# Mutations in a nanobody directed at an arsenite-transporting ATPase

A surface that mixes hydrocarbon side chains with polar groups poses a double problem: a binder has to cover the nonpolar parts closely without burying polar atoms that lack a partner. The site examined here, on an arsenite-transporting ATPase from Nocardioidaceae (possibly one domain of it), was such a surface. It was mostly helical, with leucine, isoleucine, phenylalanine and alanine alongside asparagine, serine and glutamate.

Target sequence: MVSIRVFEPALCCNTGVCGEDVDQALVSFSADLEFLISQGVDISRHNLANDTAAFIQNPVVANFIGAVGSEGLPLVLVDNVAVLTGRYPTREMLVRYAGLASAGAKTLPLATVPSQGCCGGPSSSCC

Starting nanobody (VHH): DVQLVESGGGLVQPGGSLRLSCAASESSFSKFFYAWYRQGPGEQRELVAVITTGGGTEYADSVKGRFTISRDNAKNMVYLLMSNLRPEDTAVYYCNRFNYTPWGQGTQVTVSS

This is the structural model for those sequences.
């Protein structure tokens, strides 16, 4: 099971201004997080305002903060490896990190639609 | 380059209190975490307390409840208020940006009766 950990800055409006773009990314991320949790993904968020221990005790996070500072947040770790810095991940990114190709939807067997028989069959045109 | 100047150390009796100060000379002070470390005689330097950019704190178990770290972003200052001091708190105390080198000279704290 892949682990996704998102380390985010202390305020939703880190500049003291709740701009539309900042609010939108945070709102979208919050919804995407809940969706992925509902799908059984091992994902969590850690906010600097109330989860100081998570930032200090993880060596990858601690080293990042020491070198870059809090302006480098958000920081996304997948299996404790940094994969994204400086912005919130999109739903597409999160789905990819989680390994949920198409959210676990089955591809149609007919991905081979016609091609199934067609790769071997030739009415190939059908294949 | 970061310049950090620790001050406020001295000799104090067990049970006493002392406030350490740290002046940072960097313009991006507010974007970094800061910490107090200490090194006792013949010991390795250990983390004592950390304060984040959002004001969150973490403490070593040996000082929890007795020490308080704080910061003033307007003055680029970090403080360590030490209360109920014990002889084992005797050390050179260093202020630094969290997980950063190099180190300043530190300030000596000696707790002795």
């Amino acid at each position: 099971m892949v682990s996704i950990r998102v380390f985010e800055p202390a305020l939703c409006c880190n500049t003291g201004v709740c701009g539309e773009d900042v609010d939108q990314a945070l709102v979208s991320f919050s919804a995407d997080l809940e969706f992925l949790i509902s799908q059984g993904v091992d994902i969590s968020r850690h906010n600097l305002a109330n989860d100081t221990a998570a930032f200090i005790q993880n060596p990858v996070v601690a080293n990042f903060i020491g070198a870059v500072g809090s302006e480098g947040l958000p920081l996304v770790l997948v299996d404790n490896v940094a994969v994204l810095t400086g912005r919130y991940p999109t739903r597409e990114m999160l789905v990819r990190y989680a390994g949920l190709a198409s959210a676990g939807a089955k591809t149609l067997p007919l991905a081979t639609v016609p091609s199934q028989g067609c790769c071997g069959g030739p009415s190939s045109s059908c294949c | 380059d970061v310049q950090l100047v620790e001050s406020g150390g001295g000799l104090v009796q067990p049970g006493g209190s002392l406030r350490l100060s740290c002046a940072a000379s960097e313009s991006s002070f507010s974007k970094f975490f800061y910490a107090w470390y200490r090194q006792g005689p013949g010991e390795q330097r250990e983390l004592v307390a950390v304060i984040t950019t959002g004001g969150g704190t973490e403490y070593a178990d040996s000082v929890k409840g007795r020490f308080t770290i704080s910061r003033d972003n307007a003055k680029n200052m970090v403080y360590l208020l030490m209360s109920n001091l014990r002889p084992e708190d005797t050390a050179v105390y260093y202020c630094n940006r969290f997980n950063y080198t190099p180190w300043g000279q530190g300030t000596q704290v000696t707790v002795s009766s």

All structures were generated by modelling, and the effects on binding were predicted from them, not measured. Residues were numbered sequentially along each chain, without an antibody numbering scheme.

In the starting model, all three binding loops touched the target: CDR1 through binder residues 31 to 33, CDR2 through residues between 50 and 58, and CDR3 through residues 97 to 99. Each mutant was made from, and compared with, the best design so far, called the reference.

## 1. Thr53Ser

Binder Thr53, in CDR2, rested against target Ser70. Changing it to serine left computed binding about the same, and the starting design remained the reference. Ser53 formed a hydrogen bond with Ser70, which may have offset the packing lost with the methyl group.

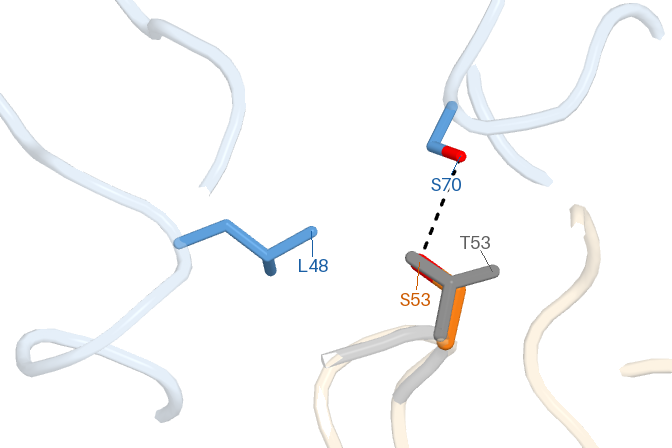
Thr53Ser, with the old side chain in gray, the new one in orange, and target Leu48 and Ser70 in blue. Here and below, any dashes link polar atoms that lie close in one sampled model; a bond that most other predictions lack is treated as absent in the text.

## 2. Phe98Leu

Leucine replaced CDR3 Phe98, which lay against target Ile56 and Ala62. The mutant underperformed in silico and was set aside. Leu98 touched target Ile65 instead. The binder gained contacts with target Gly66 and Val68, but its Phe33 left Ile56, its Thr52 left Leu48, and its Lys31 lost a hydrogen bond to Ser70. This pattern suggested an unfavorable shift of the wider interface.

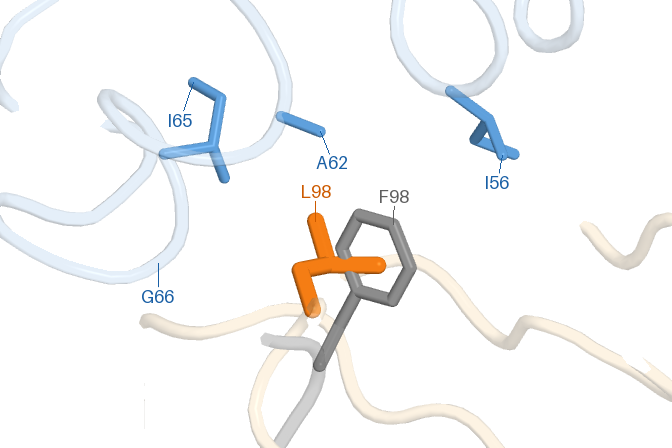
Phe98Leu beside target Ile56, Ala62, Ile65 and Gly66.

## 3. Gly56Leu

CDR2 Gly56, which only grazed target Thr52, became leucine. Computed binding was essentially unchanged, so the reference stayed. Leu56 reached target Ala49, while binder Thr52 lost its packing against target Leu48 and Thr52, and binder Lys31 lost a hydrogen bond to Ser70. The gain and losses probably cancelled.

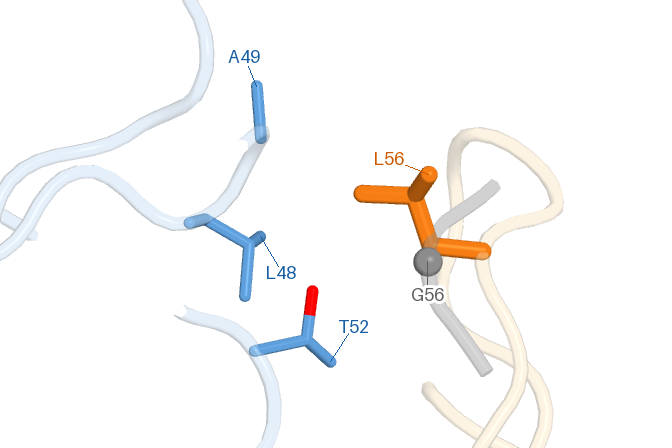
Gly56Leu with target Leu48, Ala49 and Thr52.

## 4. Gly54Glu

Glutamate was introduced at CDR2 Gly54, which had no persistent contact with the target. Computed binding went up, and this mutant became the reference. Glu54 packed against target Ala10 and Leu48; in addition, binder Phe32 reached target Val68 and binder Phe33 reached target Phe55. Glu54 formed no salt bridge, so the benefit plausibly came from its methylene groups covering nonpolar surface and from closer seating of CDR1.

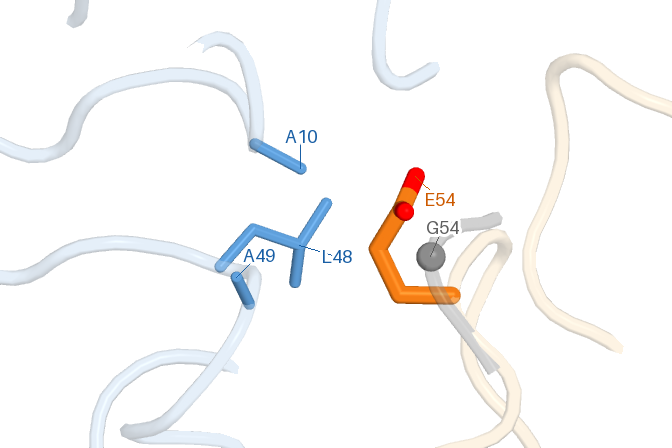
Gly54Glu near target Ala10, Leu48 and Ala49.

## 5. Thr52Leu, Phe98Leu and Asn99Val

Aliphatic residues replaced binder Thr52, which touched target Leu48 and Thr52; Phe98, which touched target Ile56 and Ala62; and Asn99, which met Ala62 and hydrogen-bonded to target Asn63. The mutant underperformed by a wide margin in silico and was discarded. No reliable pose emerged. Phe98Leu had already been unfavorable alone, and valine lacks a hydrogen-bonding side chain, but the contributions could not be separated.

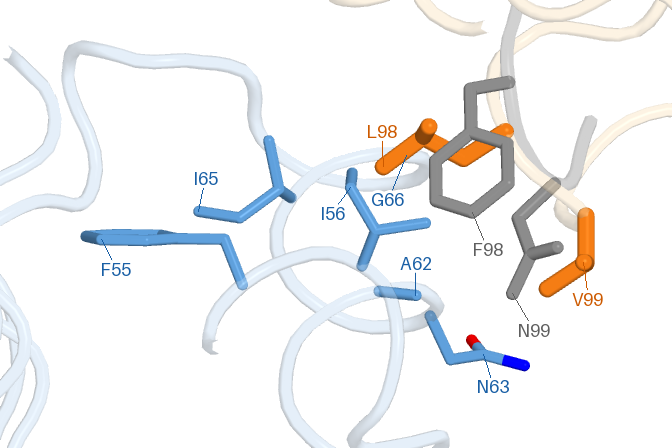
Phe98Leu and Asn99Val with target Ile56, Ala62, Asn63 and Ile65.

## 6. Tyr34Trp, Thr53Ser and Phe98Ile

This mutant altered every binding loop. Binder Tyr34 had no lasting target contact, Thr53 now only brushed target Leu48 and Ser70, and Phe98 lay on target Ile56 and Ala62. The combination outperformed the reference in silico, and all three mutations were carried forward with Gly54Glu.

Trp34 also lacked a lasting contact, and Ser53 remained peripheral. Ile98 kept only Ala62, while neighboring binder Asn99 gained packing against target Asn63. The smaller branched residue may have let CDR3 settle, or Trp34 may have acted within the nanobody, but no single mutation could be credited.

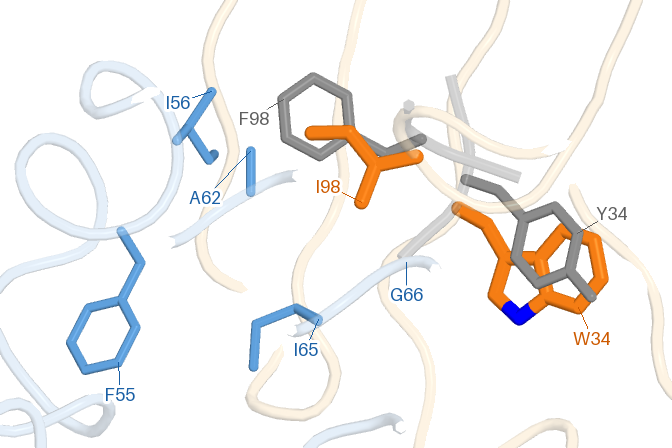
Phe98Ile and Tyr34Trp with target Phe55, Ile56, Ala62 and Ile65.

## 7. Phe32Met, Thr52Ser and Tyr100Ser

Methionine replaced binder Phe32, which covered target Val68 and Gly69. Serines replaced binder Thr52, against target Leu48 and Thr52, and Tyr100, which skimmed target Gly66. Computed binding held roughly level, and the reference was retained. Met32 preserved the ring's contacts, probably because it is also long and nonpolar, whereas both serines touched lightly. The binder lost the Lys31 salt bridge to target Glu71, the Arg97 hydrogen bond to Gly66 and the Ile98 packing on Ala62. The contacts did not explain why this cost so little.

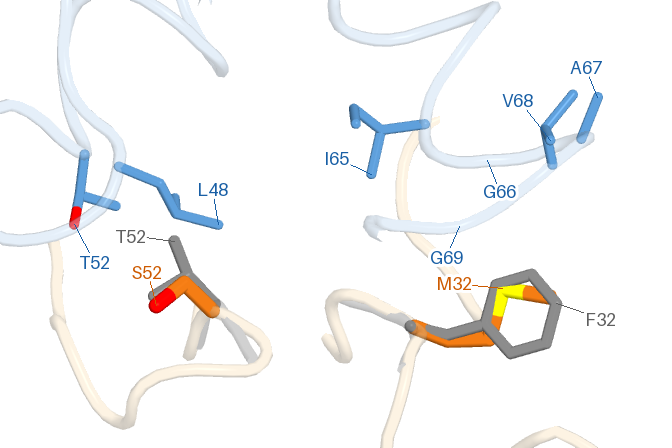
Phe32Met and Thr52Ser with target Leu48, Thr52, Val68 and Gly69.

## 8. Thr52Val, Ser53Glu and Gly56Asn

These mutations all fell in CDR2, where binder Thr52 packed against target Leu48 and Thr52, and Ser53 and Gly56 made glancing contacts. Computed binding went down sharply, and none was kept. Val52 retained the packing, and Asn56 hydrogen-bonded to target Thr52 and the Leu48 backbone. However, Glu53 found no stable partner, binder Glu54 left target Ala10 and Leu48, and binder Ile98 left Ala62. Repulsion between the adjacent glutamates was one possible cause.

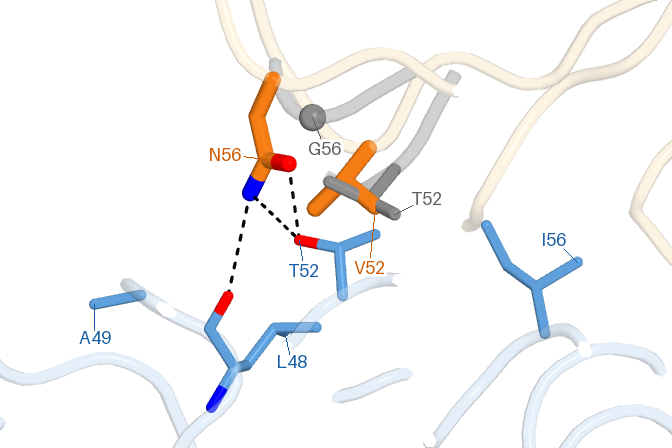
Thr52Val and Gly56Asn with target Leu48, Ala49, Thr52 and Ile56.

## 9. Phe32Leu

CDR1 Phe32, lying over target Val68 and Gly69, was changed to leucine. In silico, the mutant greatly underperformed the reference, which was retained. Leu32 only brushed target Ile65 and Gly69, and binder Ile98 lost target Ala62. Since methionine had maintained the original contacts, this position appeared to depend on reach and shape, which the shorter, branched leucine did not supply.

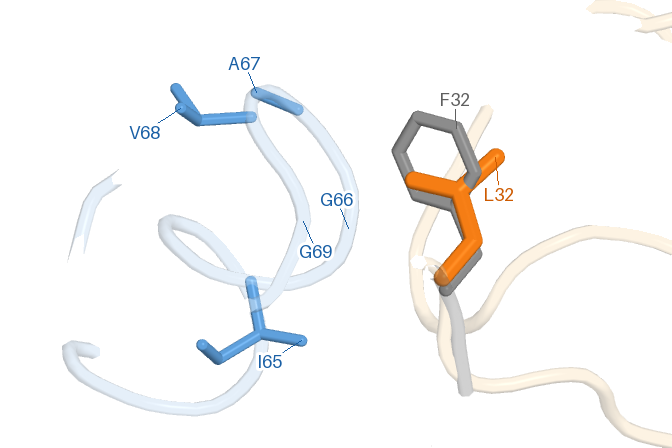
Phe32Leu alongside target Ile65, Val68 and Gly69.

## 10. Phe33Arg, Glu54Lys and Tyr100Pro

Basic residues replaced binder Phe33, set among target Leu48, Phe55, Ile56 and Ile65, and Glu54, on target Ala10 and Leu48. Proline replaced Tyr100, at the margin near target Gly66. Computed binding dropped steeply, and the mutant was rejected. It could not be placed with confidence. Burying arginine's charge in a hydrophobic patch was a likely penalty, although the charge reversal and the proline could also have contributed.

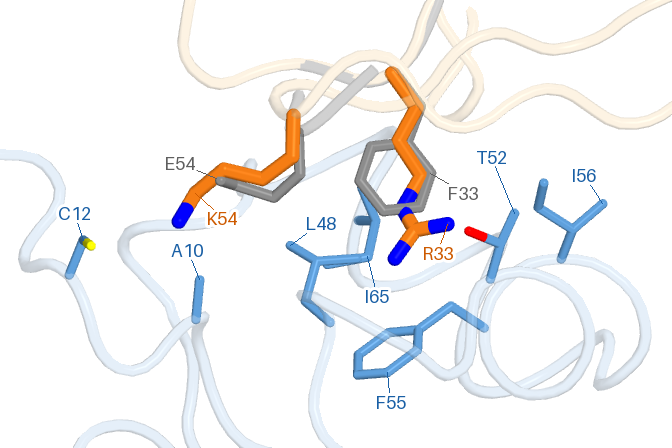
Phe33Arg and Glu54Lys laid onto the reference pose, with target Ala10, Leu48, Phe55, Ile56 and Ile65.

## 11. Ile98Trp

CDR3 Ile98, in contact with target Ala62, was enlarged to tryptophan. Computed binding went down, and isoleucine stayed. Trp98 touched target Ile56 and Ile65 as well as Ala62, but binder Asn99 lost its packing against target Asn63. The bulky ring may have gained its broader footprint at the expense of its neighbor's fit.

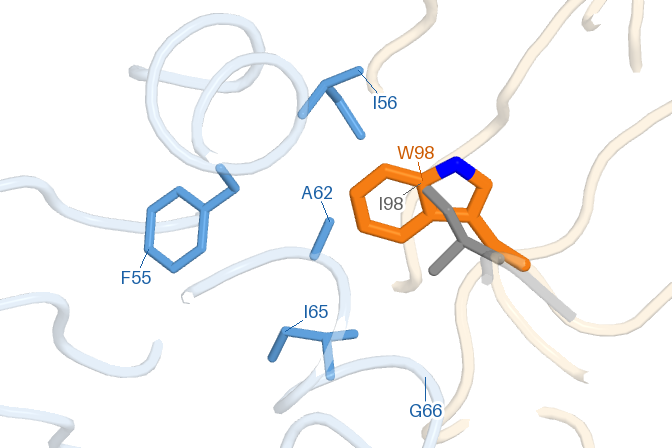
Ile98Trp with target Ile56, Ala62 and Ile65.

## 12. Phe33Trp

Tryptophan replaced CDR1 Phe33, which contacted target Leu48, Phe55, Ile56 and Ile65. The mutant underperformed heavily in silico and was not retained. Trp33 kept those partners and added target Thr52, and binder Trp33, Ser53 and Glu54 all hydrogen-bonded to target Ser70. Binder Lys31, however, lost its backbone hydrogen bonds to Ser70 and its salt bridge to Glu71. The larger ring seemed to displace a backbone pairing for which the new bonds were poor compensation.

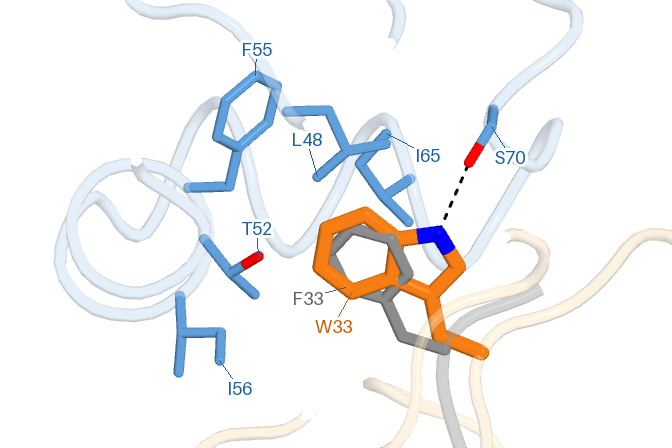
Phe33Trp among target Leu48, Phe55, Ile56, Ile65 and Ser70.

## 13. Thr52Gly, Gly56Lys and Tyr100Glu

This mutant removed the binder Thr52 side chain from target Leu48 and Thr52, and put charges at Gly56 and Tyr100, which lightly touched target Thr52 and Gly66, respectively. A large fall in computed binding left the reference in place. Modelling gave no dependable pose, so lost packing, a looser CDR2 and unpaired charges all remained possible causes.

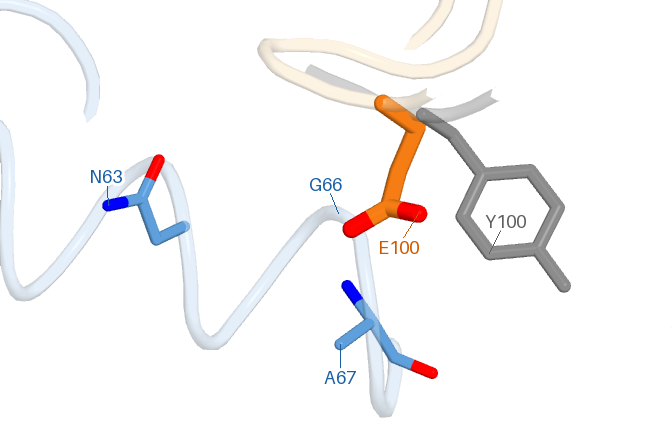
Tyr100Glu near target Asn63, Gly66 and Ala67.

## 14. Phe33Tyr

Tyrosine added a hydroxyl to binder Phe33, the ring surrounded by target Leu48, Phe55, Ile56 and Ile65. Computed binding went far down, and phenylalanine was kept. The bound arrangement was uncertain, but the hydroxyl probably either crowded the patch or had to shed water without finding a hydrogen-bond partner among those nonpolar side chains.

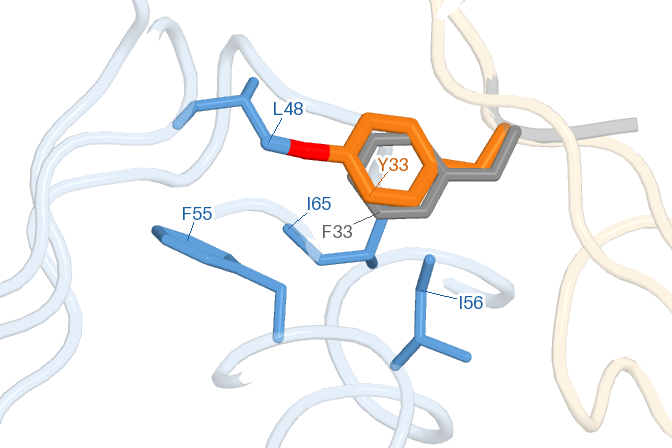
Phe33Tyr with target Leu48, Phe55, Ile56 and Ile65.

## 15. Phe32Tyr, Phe33Tyr and Glu54Tyr

Tyrosines replaced binder Phe32, on target Val68 and Gly69; Phe33, in the hydrophobic patch; and Glu54, on target Ala10 and Leu48. This mutant strongly underperformed in silico and was dropped. It yielded no trustworthy pose. Phe33Tyr could have accounted for the loss by itself, so the other tyrosines could not be judged.

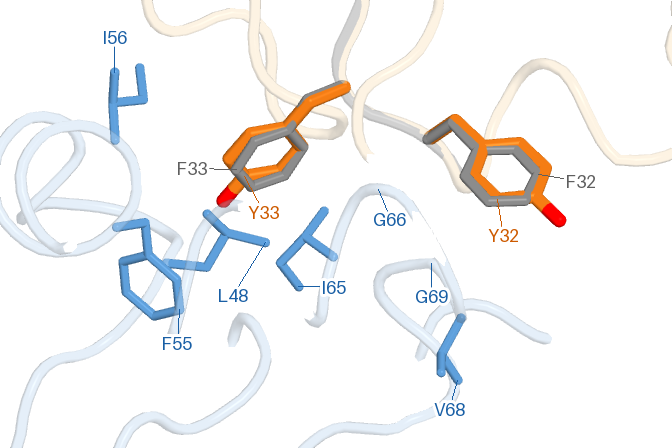
Phe33Tyr and Phe32Tyr laid onto the reference pose, with target Leu48, Ile56, Ile65, Val68 and Gly69.

## 16. Ser53Val, Asn99Ser and Tyr100Phe

Of the binder residues mutated here, Asn99 packed against target Ala62 and Asn63 and hydrogen-bonded to the latter, while Ser53 and Tyr100 were peripheral. Computed binding went down markedly, and the reference stood. Ser99 kept its interactions with Asn63 but no longer reached Ala62. Val53 packed against target Ser70, and Phe100 had no consistent contact. Shortening residue 99 or placing a nonpolar group beside Ser70 may have mattered, but these modest changes did not clearly explain so large a loss.

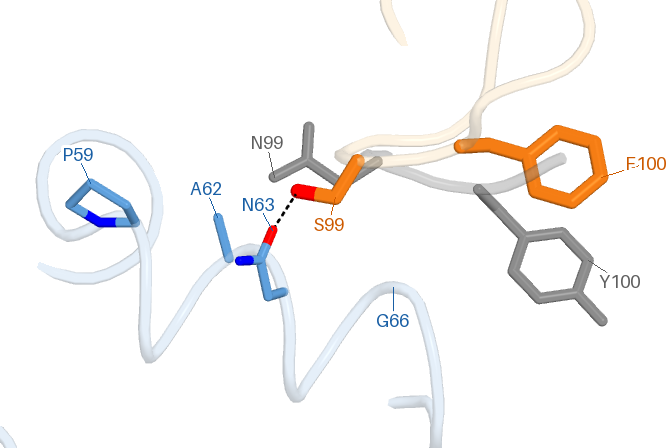
Asn99Ser and Tyr100Phe with target Pro59, Ala62, Asn63 and Gly66.

## 17. Val50Trp

CDR2 Val50, which sat against target Ile56, became tryptophan. The mutant underperformed severely in silico, so valine was retained. No convincing placement was found. The space beside Ile56 was probably too small for an indole ring, which would have held the surfaces apart.

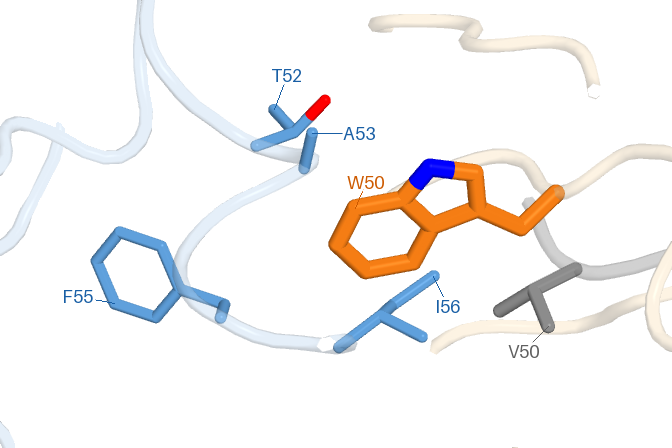
Val50Trp facing target Thr52, Ala53, Phe55 and Ile56.

## 18. Ser53Thr, Gly56Val and Ile98Phe

Binder Ser53, near target Leu48 and Ser70, and Ile98, on target Ala62, reverted to their starting identities, while valine replaced Gly56 near target Thr52. Computed binding went down greatly, and the mutations were discarded. Phe98 regained target Ile56, and Thr53 and Val56 made only faint contacts. Binder Phe33 lost target Phe55 and Ile56, and binder Thr52 lost Leu48. Poorer seating of Phe33 was a plausible cause, though it could not be assigned to one mutation.

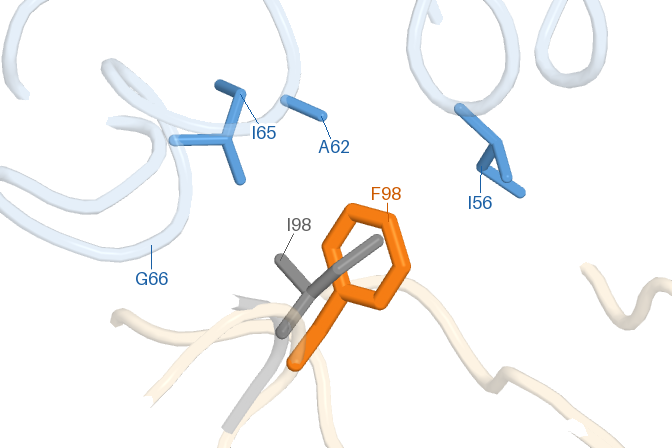
Ile98Phe beside target Ile56, Ala62, Ile65 and Gly66.

## 19. Phe32Tyr, Phe33Tyr and Thr52Ile

Hydroxyls were added to binder Phe32, over target Val68 and Gly69, and Phe33, in the hydrophobic patch. Isoleucine replaced binder Thr52, next to target Leu48 and Thr52. In silico, the mutant underperformed by a large margin and was not adopted. Its pose was unresolved, as in every mutant carrying Phe33Tyr, consistent with that hydroxyl being poorly tolerated.

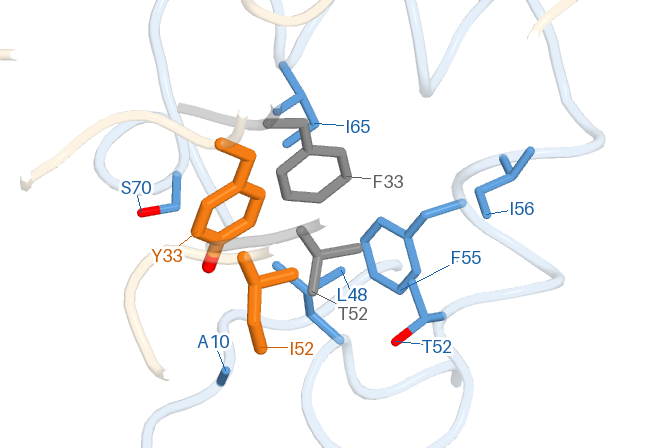
Phe33Tyr and Thr52Ile with target Leu48, Thr52, Phe55, Ile56 and Ile65.

## The final design

The best design was mutant 6, which carried Tyr34Trp, Thr53Ser, Gly54Glu and Phe98Ile. It far outperformed the starting nanobody in silico, and its interface was predicted with moderate confidence.

Final sequence: DVQLVESGGGLVQPGGSLRLSCAASESSFSKFFWAWYRQGPGEQRELVAVITSEGGTEYADSVKGRFTISRDNAKNMVYLLMSNLRPEDTAVYYCNRINYTPWGQGTQVTVSS

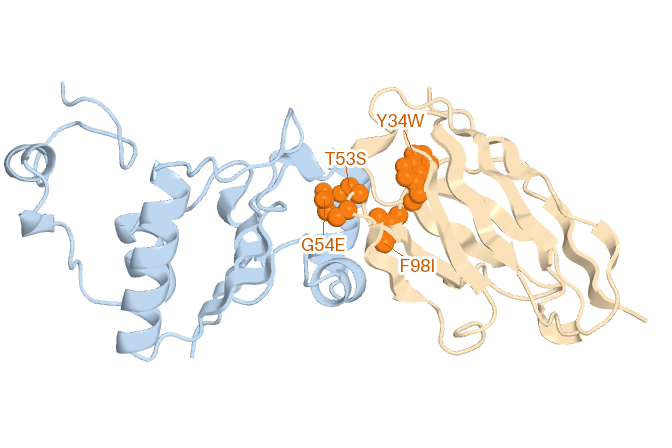
The final complex, with the target in pale blue, the binder in pale orange and the side chains that differ from the start as orange spheres.

## What the predictions favored

The predictions favored an interface centered on binder Phe33, set against target Leu48, Phe55, Ile56 and Ile65. Around it, they favored a nonpolar residue at binder position 32 that could reach target Val68 and Gly69 (phenylalanine, or perhaps methionine), a compact valine at 50 against target Ile56, and glutamate at 54 across target Ala10 and Leu48. Isoleucine at 98, on target Ala62, was favored in combination with Trp34 and Ser53, and small hydroxyl-bearing residues suited binder positions 52 and 53.

Polar contacts bordered this core: binder Lys31 with target Ser70 and Glu71, binder Arg97 with the target Gly66 backbone, and binder Asn99 with target Asn63. The salt bridge and the Arg97 bond appeared dispensable in one mutant.

The predictions disfavored tyrosine at binder position 33, tryptophan at 33, 50 or 98, and leucine at 32 or 98. New charges at 33, 53, 56 or 100 appeared only in unfavorable combinations and were not tested alone. Added bulk or hydrogen bonds did not raise computed binding when they displaced existing packing or the Lys31 backbone pairing.